# Exploring a nanobody interface on a phage terminase small subunit

The target was a P27 family phage terminase small subunit from Bacillota, possibly a single domain of it. All structures and binding effects described here were computed, and none was measured.

Target sequence: MLTDKKITIRTNKIRNETIEKMRSLGVYREEFAIPIQRYADMRMQYDILCKTWRETGCKVTEKYTNKAGATNVRKAPLYLSMENLRRELIEMENLFGLTPKGLKAIKSKGLEQGKKSALGEALEKLEHKS

Starting nanobody (VHH, 120 residues): QVQLQESGGGSVQAGGSLRLSCVASGSTGSILRMDWYRQAPGKQRELVAGIFNNGMIIYGDFVKGRFTISRDNAKNTVYLQMDSLKPEDTAVYYCAAWVAEDDGDLRRYWGHGTQVTVSS

This is the structural model for those sequences.
Amino acid sequence: MLTDKKITIRTNKIRNETIEKMRSLGVYREEFAIPIQRYADMRMQYDILCKTWRETGCKVTEKYTNKAGATNVRKAPLYLSMENLRRELIEMENLFGLTPKGLKAIKSKGLEQGKKSALGEALEKLEHKS
Amino acid sequence: QVQLQESGGGSVQAGGSLRLSCVASGSTGSILRMDWYRQAPGKQRELVAGIFNNGMIIYGDFVKGRFTISRDNAKNTVYLQMDSLKPEDTAVYYCAAWVAEDDGDLRRYWGHGTQVTVSS
Repeated sequence: MLTDKKITIRTNKIRNETIEKMRSLGVYREEFAIPIQRYADMRMQYDILCKTWRETGCKVTEKYTNKAGATNVRKAPLYLSMENLRRELIEMENLFGLTPKGLKAIKSKGLEQGKKSALGEALEKLEHKS
Repeated sequence: QVQLQESGGGSVQAGGSLRLSCVASGSTGSILRMDWYRQAPGKQRELVAGIFNNGMIIYGDFVKGRFTISRDNAKNTVYLQMDSLKPEDTAVYYCAAWVAEDDGDLRRYWGHGTQVTVSS
């Protein structure tokens, strides 16, 4: 119902860290504020989910017996939840320029502003050499 | 601090149903996820289901669609509906809550457990 101050403190830490990294790469824009907040919320959920997965044995697959009595292998339910959330987080990280692919895409469209990080400069040099 | 109290356990015949409840008290606004675990004699405690404060649900490996977790935020209560019960579902069922602390760390609190016994 209401967002507790303690929960907000944790999500704000993730949000601010994300903004700082984007600013250092020159890719932060105010238009990204709402998606960044959503990213922070989802990353907190992902962190807890990963803790649960490690506690329950790091299972990636499980055996499943269908109605015909045949045993098959499928993704474990907890791992599937982790995989889905991780995929969404990676998509947002690409949009934020926090991956080599995402950063290159932003720079090729001329959307970057401000200073570049050492990583961003190294990635540009690698791309130009190829 | 968060305190958790389970209820609704008991004995039923195979094929029957039970509904467990877990009431949270204390600093409940800091709860990020509430879970049900179970532990049969001689076995390790295992996840049954969990529900995040935003309504996202996770299930453990063995649930096979017979158990449903739900939440009533107004009552700070999480439920576990258990249908088509089998003798292998016999266990102590524990409520747990993941809670955000003042420094941003996450801590998990446990209830005392409620016994579920399924007889043939």

Residues are numbered sequentially along each chain, without an antibody numbering scheme.

The starting design sat on a mostly helical face of the target. In CDR1, Leu32 lay against target Ile7, Met44 and Ile48, and Arg33 hydrogen-bonded to target Thr52. CDR2 covered target Gln45, Ile48 and Leu49. CDR3 reached across the site, with salt bridges from Asp102 to target Lys6 and from Arg108 to target Glu55. Framework Asp61 lay near target Lys59, Glu62 and Pro77.

Each variant was built on and compared with the template, the best design up to that point.

## 1. Gly29Ser/Asn53Arg/Asn54Asp

Gly29 grazed target Asp4 and Ile7, Asn53 brushed target Ile7, and Asn54 hydrogen-bonded to target Gln45. Predicted affinity increased, and this variant became the template. Ser29 formed a hydrogen bond with target Asp4, Arg53 rested against target Ile7, and Asp54 kept the bond to target Gln45. The two added contacts may both have helped.

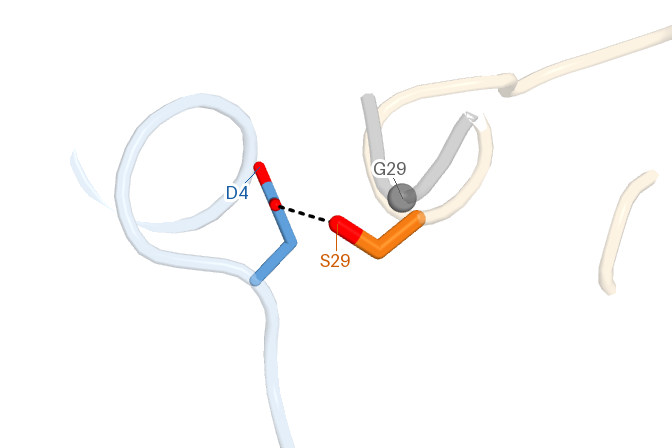
Gly29Ser beside target Asp4, with the old side chain gray, the new one orange and target residues blue, as in all close-ups. Throughout, dashed lines are the polar contacts of just the one model drawn; the text follows the consensus of the predictions, so the two can differ.

## 2. Ser30Tyr/Phe52Ala/Gly104Asn

Ser30 hydrogen-bonded to target Asp4, Phe52 covered target Gln45 and Ile48, and the Gly104 backbone bonded to target Arg10. Predicted affinity decreased sharply. The variant could not be placed reliably on the target. Removing the Phe52 ring probably cost nonpolar contact, though either larger residue could also have interfered.

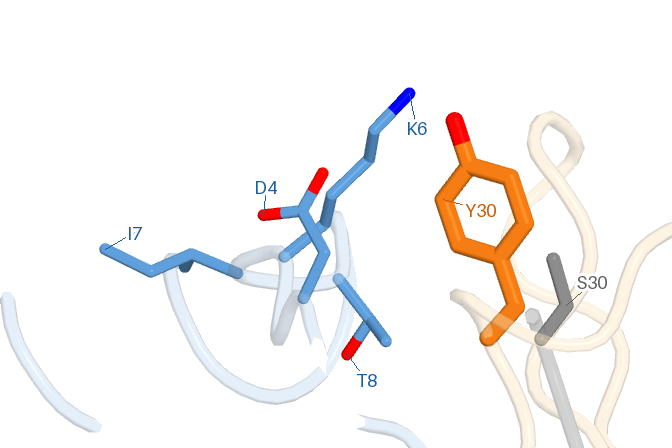
Ser30Tyr with target Asp4, Lys6, Ile7 and Thr8.

## 3. Arg33Phe

Arg33 lay against target Thr52 and hydrogen-bonded to it. This single change brought a large increase in predicted affinity and was carried forward. Phe33 settled against target Ile48, while Trp98 took up a hydrogen bond to target Thr52. Tyr37 and Met56 reached target Thr56 and Leu85, respectively, and Ile58 left target Leu78. An aromatic ring probably suited this hydrophobic patch better than a charged group that is costly to bury.

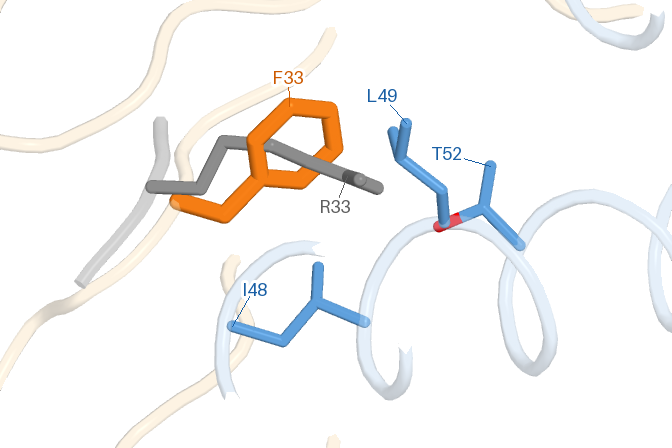
Arg33Phe with target Ile48, Leu49 and Thr52.

## 4. Ser30Phe/Phe52Tyr/Ala100Ile

Ser30 contacted target Asp4 and Lys6, Phe52 covered target Gln45, Ile48 and Leu49, and Ala100 nestled against target Lys6 and Ile7. The result was a steep decrease in predicted affinity, with no dependable binding geometry. All three side chains grew, so crowding was a plausible cause.

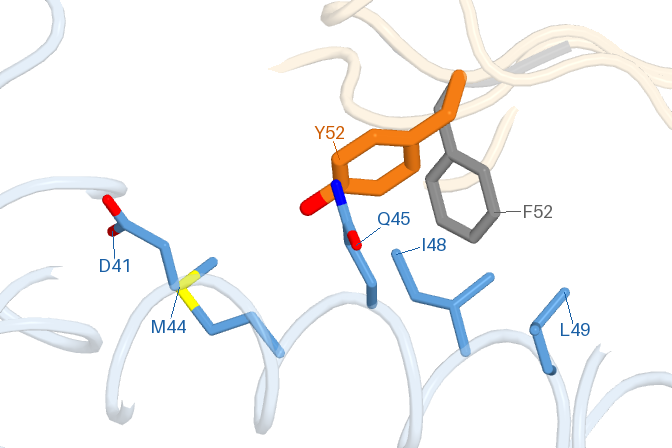
Phe52Tyr with target Asp41, Met44, Gln45, Ile48 and Leu49.

## 5. Asp103Ser/Asp105Met/Arg108Lys

The Asp103 backbone bonded to target Lys13, Asp105 skimmed target Arg10 and Lys13, and Arg108 paired with target Glu55. Predicted affinity decreased greatly, and the placement became uncertain. Losing two acidic groups near basic target residues may have hurt, as may lysine's shorter reach.

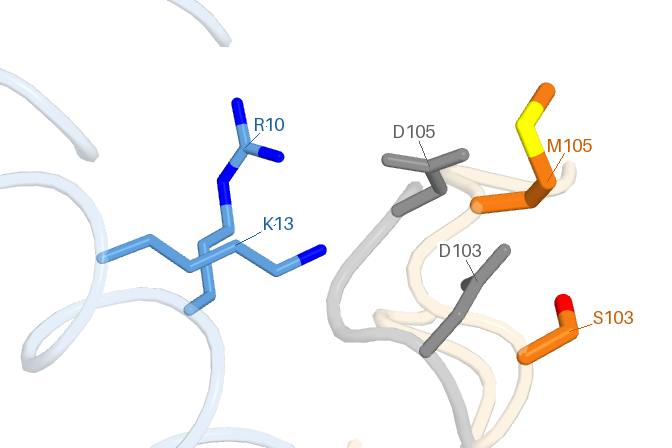
Asp105Met and Asp103Ser near target Arg10 and Lys13, with the variant laid onto the template's pose.

## 6. Ser27Tyr/Asp54Pro/Leu106Ile

Ser27 lightly touched target Lys6, Asp54 bonded to target Gln45, and Leu106 lay among target Arg10, Ile48 and Lys51. A large decrease in predicted affinity followed. No trustworthy complex emerged. Proline removes a polar side chain and restricts the backbone, which may have disturbed CDR2, but its effect was not isolated.

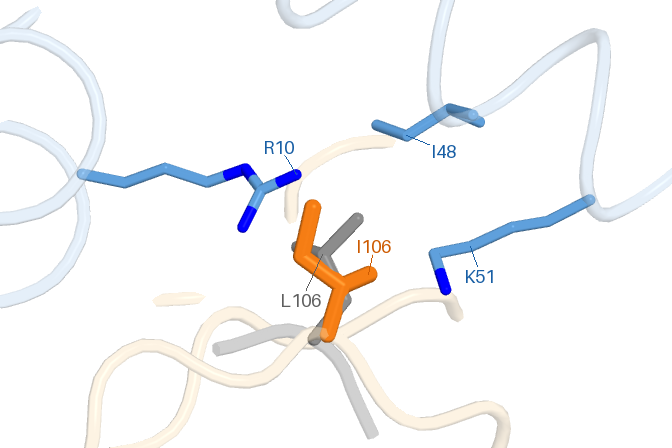
Leu106Ile near target Arg10, Ile48 and Lys51, with the variant superposed on the template's pose.

## 7. Leu32Gly/Gly104Tyr/Arg108Leu

Leu32 spanned target Ile7, Met44 and Ile48, while Gly104 and Arg108 engaged target Arg10 and Glu55, respectively. Predicted affinity decreased steeply, leaving the binding mode unresolved. Stripping away both a central hydrophobic side chain and a salt bridge probably contributed.

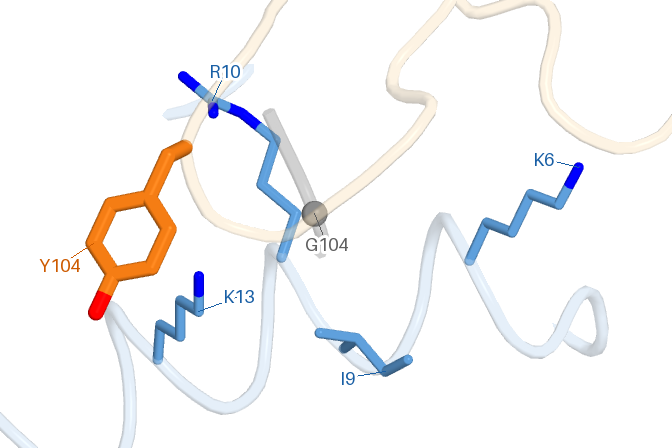
Gly104Tyr near target Lys6, Ile9, Arg10 and Lys13, with the variant laid onto the template's pose.

## 8. Met56Val/Ile58Phe/Ala100Glu

Met56 touched target Leu85, Ile58 met target Leu49, and Ala100 sat against target Lys6 and Ile7. These changes greatly decreased predicted affinity, and no reliable pose was found. Glutamate may have been too large for alanine's place, although reshaping the two CDR2 contacts could also explain the result.

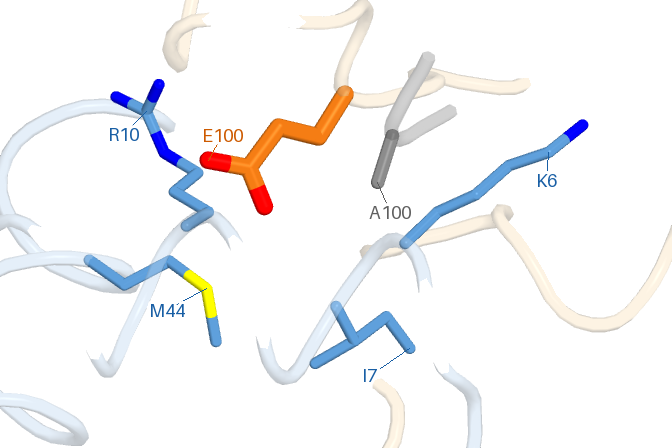
Ala100Glu near target Lys6, Ile7, Arg10 and Met44, with the variant overlaid on the template's pose.

## 9. Ser29Leu/Phe52Trp/Gly104Ser

Ser29 bonded to target Asp4, Phe52 covered target Gln45, Ile48 and Leu49, and Gly104 bonded to target Arg10. Predicted affinity showed a large decrease. Trp52 and Ser104 kept their predecessors' partners, but Leu29 only grazed target Asp4. Despite gains elsewhere, including an Arg53 salt bridge to target Asp4, CDR2 lost its contacts from Asp54 to target Gln45, Met56 to target Leu85 and Ile58 to target Leu49. The larger ring may have displaced its neighbors.

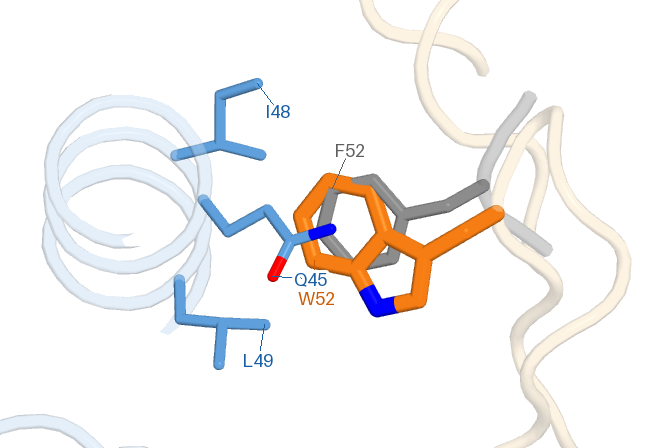
Phe52Trp with target Gln45, Ile48 and Leu49.

## 10. Ser29Arg/Ile31Thr/Ala100Leu

Ser29 bonded to target Asp4, Ile31 brushed target Ile7, and Ala100 met target Lys6 and Ile7. Again, predicted affinity decreased sharply. Arg29 bonded through the backbone to target Thr3 instead, and Thr31 made no lasting contact. Leu100 additionally reached target Arg10, but Ser30 left target Lys6 and Met56 left target Leu85. Added bulk may have unsettled the fit.

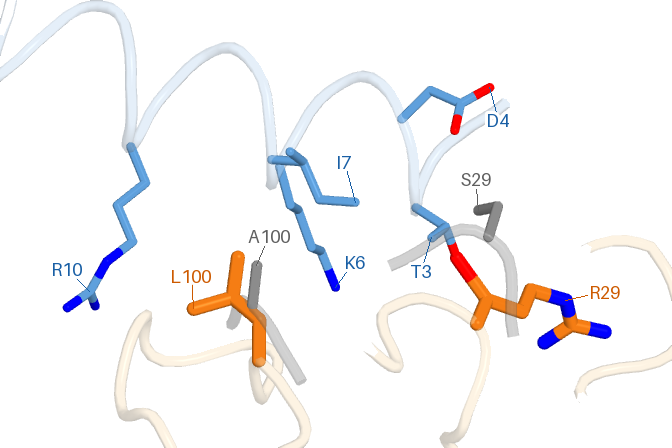
Ala100Leu and Ser29Arg with target Thr3, Asp4, Lys6, Ile7 and Arg10.

## 11. Trp98Ile/Val99Ala/Asp105Glu

Trp98 lay against target Ile48 and Lys51 and bonded to target Thr52. Val99 had no persistent partner, and Asp105 skimmed target Arg10 and Lys13. Predicted affinity increased, making this the new template. Ile98 retained target Ile48 and Lys51, Ala99 remained out of contact, and Glu105 grazed target Arg10. Arg108 took over the bond to target Thr52 and Leu106 gained target Asp47, though Ser30 lost target Asp4 and Met56 lost target Leu85. The smaller side chains may have let CDR3 settle more closely.

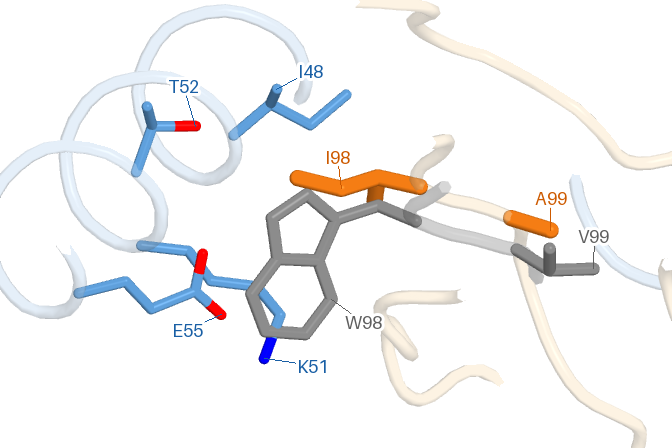
Trp98Ile and Val99Ala with target Ile48, Lys51, Thr52 and Glu55.

## 12. Ser27Ala/Gly104Arg/Glu105Trp

Ser27 brushed target Lys6, while Gly104 bonded to target Arg10 and Glu105 grazed it. The decrease in predicted affinity was large. Ala27 lost contact, Arg104 kept the backbone bond, and Trp105 still only skimmed target Arg10. Asp102 lost its salt bridge to target Lys6, and Leu106 left target Ile48. A bulkier, more positive loop probably suited this basic stretch poorly.

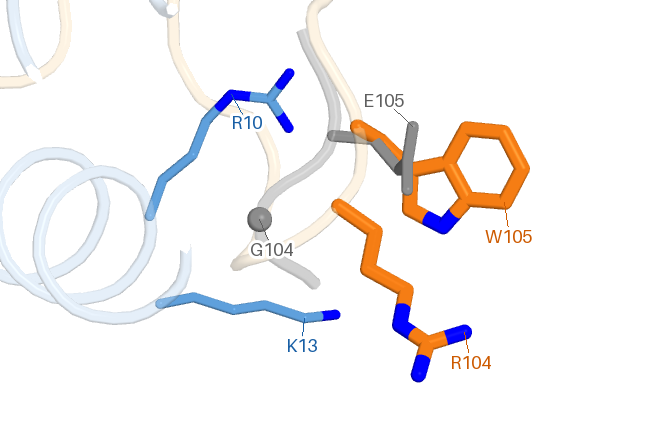
Gly104Arg and Glu105Trp near target Arg10 and Lys13, with the template laid onto the new pose.

## 13. Arg53Trp/Asp102Gln/Arg108Gln

Arg53 lightly touched target Ile7, Asp102 paired with target Lys6, and Arg108 engaged target Thr52 and Glu55. Predicted affinity decreased greatly. The nanobody adopted a different pose, with Trp53 against target Asp47, Ile48 and Lys51, Gln102 near target Glu55 and Thr56, and Gln108 near target Thr3. Losing Arg108's bonds while adding a large ring may have favored the rearrangement.

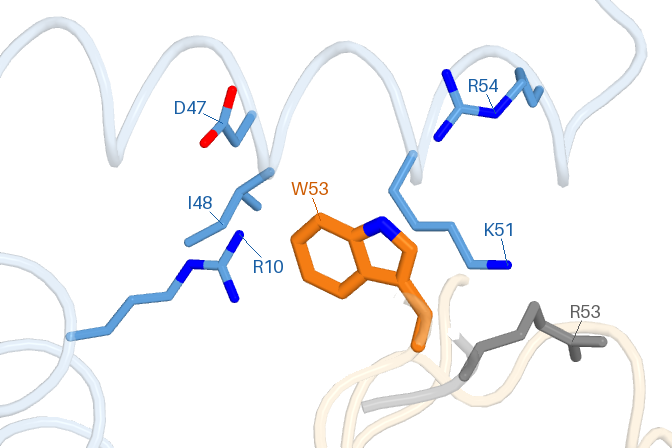
Arg53Trp with target Arg10, Asp47, Ile48, Lys51 and Arg54, with the template superposed on the new pose.

## 14. Arg108Tyr

Arg108 hydrogen-bonded to target Thr52 and formed a salt bridge with target Glu55. This change alone produced a large decrease in predicted affinity. Tyr108 rested against both residues but made neither bond. New contacts from Tyr37 to target Thr52 and Glu105 to target Arg10 did not compensate, suggesting that arginine's charge and hydrogen bonding mattered more than filling the space.

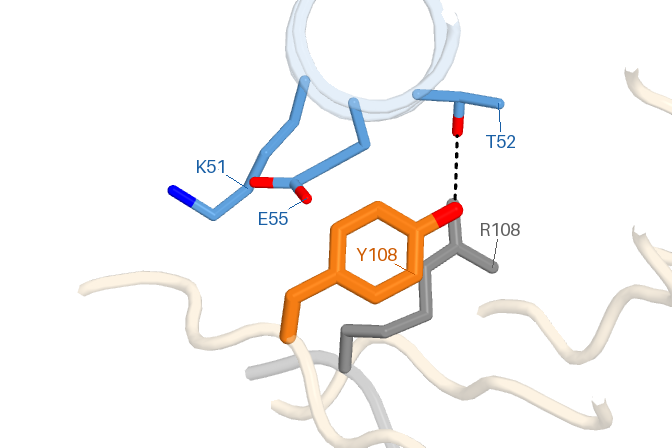
Arg108Tyr with target Lys51, Thr52 and Glu55.

## 15. Ser29Tyr/Arg53Leu/Asp102Gln

Ser29 lay against target Asp4 and bonded to it, Arg53 brushed target Ile7, and Asp102 paired with target Lys6. Predicted affinity decreased. The pose shifted, leaving Tyr29 grazing target Met1, Leu53 skimming target Leu2, Thr3 and Lys6, and Gln102 without a steady partner. Ala100 lost target Lys6 and Ile7. A looser hold on the target's N-terminal region was a likely cause.

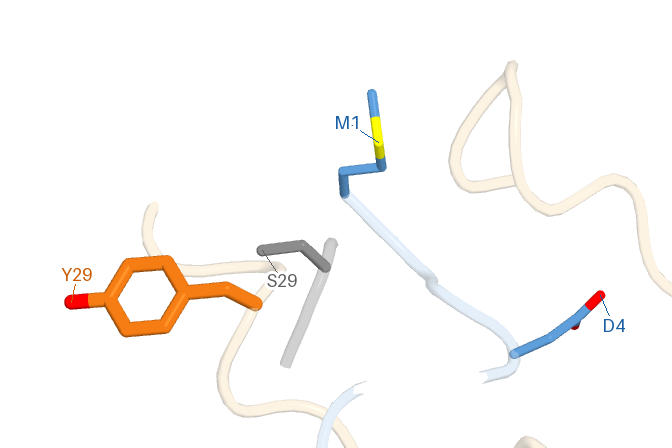
Ser29Tyr with target Met1 and Asp4.

## 16. Leu32Lys/Ile98Val/Gly104Arg

Leu32 spanned target Ile7, Met44 and Ile48, Ile98 met target Ile48 and Lys51, and Gly104 bonded to target Arg10. Predicted affinity underwent a steep decrease. Lys32 traded target Ile7 for Thr8 and a hydrogen bond to Thr11, Val98 lost target Lys51, and Arg104 kept the backbone bond. Asp103 gained a salt bridge to target Lys13, but Ala100 and Asp102 lost their hold on target Lys6. Charge in the hydrophobic center may have been costly.

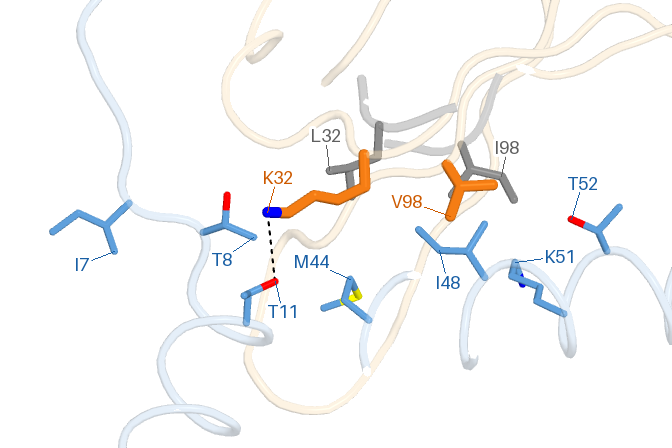
Leu32Lys and Ile98Val among target Ile7, Thr8, Thr11, Met44, Ile48, Lys51 and Thr52.

## 17. Ile98His/Glu101Pro/Gly104Glu

Ile98 contacted target Ile48 and Lys51, Glu101 grazed target Lys6, and Gly104 bonded to target Arg10. Together the changes sharply decreased predicted affinity. The complex had no well-defined arrangement. Histidine made a nonpolar contact more polar, while adding proline and removing glycine may have strained CDR3.

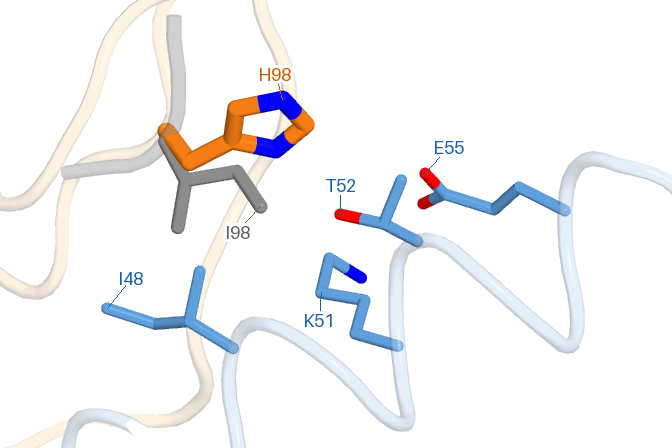
Ile98His near target Ile48, Lys51, Thr52 and Glu55, with the variant laid onto the template's pose.

## 18. Asp102Asn

Asp102 formed a salt bridge with target Lys6. Predicted affinity was essentially unchanged, and the template was kept. Asn102 only brushed target Lys6 and Ile9. The salt bridge apparently contributed little, so its loss was unlikely to explain the earlier decreases by itself.

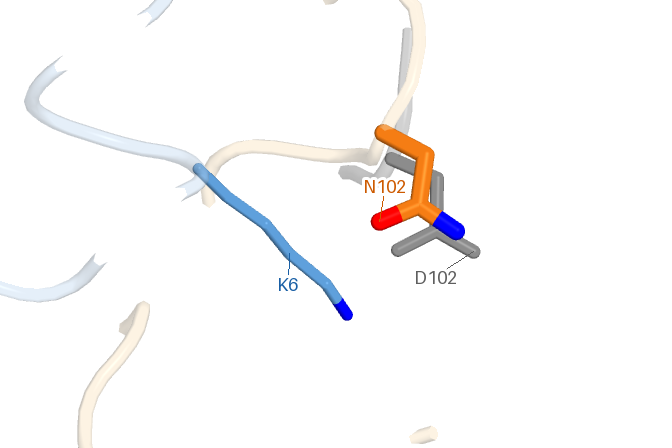
Asp102Asn beside target Lys6.

## The resulting design

Variant 11 was the best overall, carrying Gly29Ser/Arg33Phe/Asn53Arg/Asn54Asp/Trp98Ile/Val99Ala/Asp105Glu. Its interface was confidently modelled, and its predicted affinity was far above that of the start.

Final sequence: QVQLQESGGGSVQAGGSLRLSCVASGSTSSILFMDWYRQAPGKQRELVAGIFRDGMIIYGDFVKGRFTISRDNAKNTVYLQMDSLKPEDTAVYYCAAIAAEDDGELRRYWGHGTQVTVSS

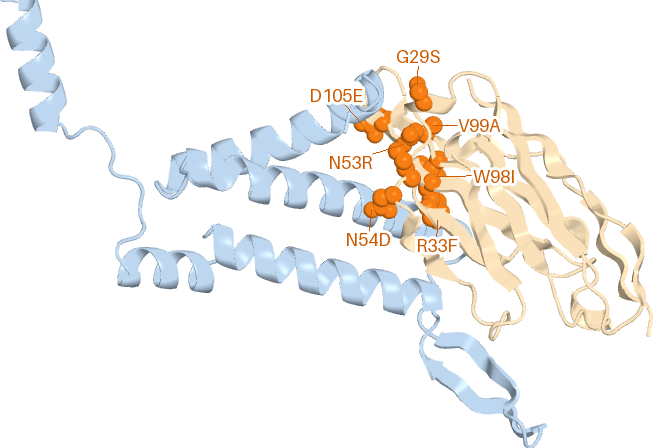
The final complex, with the target pale blue, the binder pale orange and side chains that differ from the start shown as orange spheres.

## What this target wants from a binder

The predictions favored a hydrophobic center around target Ile48, extending to target Ile7, Met44 and Leu49. Binder Leu32, Phe33, Phe52, Ile58, Ile98 and Leu106 supplied it, and phenylalanine in place of arginine at position 33 was the clearest gain.

Around that center, they favored specific polar partners: binder Arg108 for target Thr52 and Glu55, Ser29 for target Asp4, and Asp54 for target Gln45. Arg108 had the strongest support, since replacing it alone sharply decreased predicted affinity. Binder position 102 tolerated neutral asparagine.

The predictions also favored keeping binder Ser30, Ala100 and Gly104 small, and disfavored bulky residues at 29, charge at 32, replacement of Phe52 and a more positive CDR3 near target Arg10. These cautions are tentative, because each came from variants with several simultaneous changes.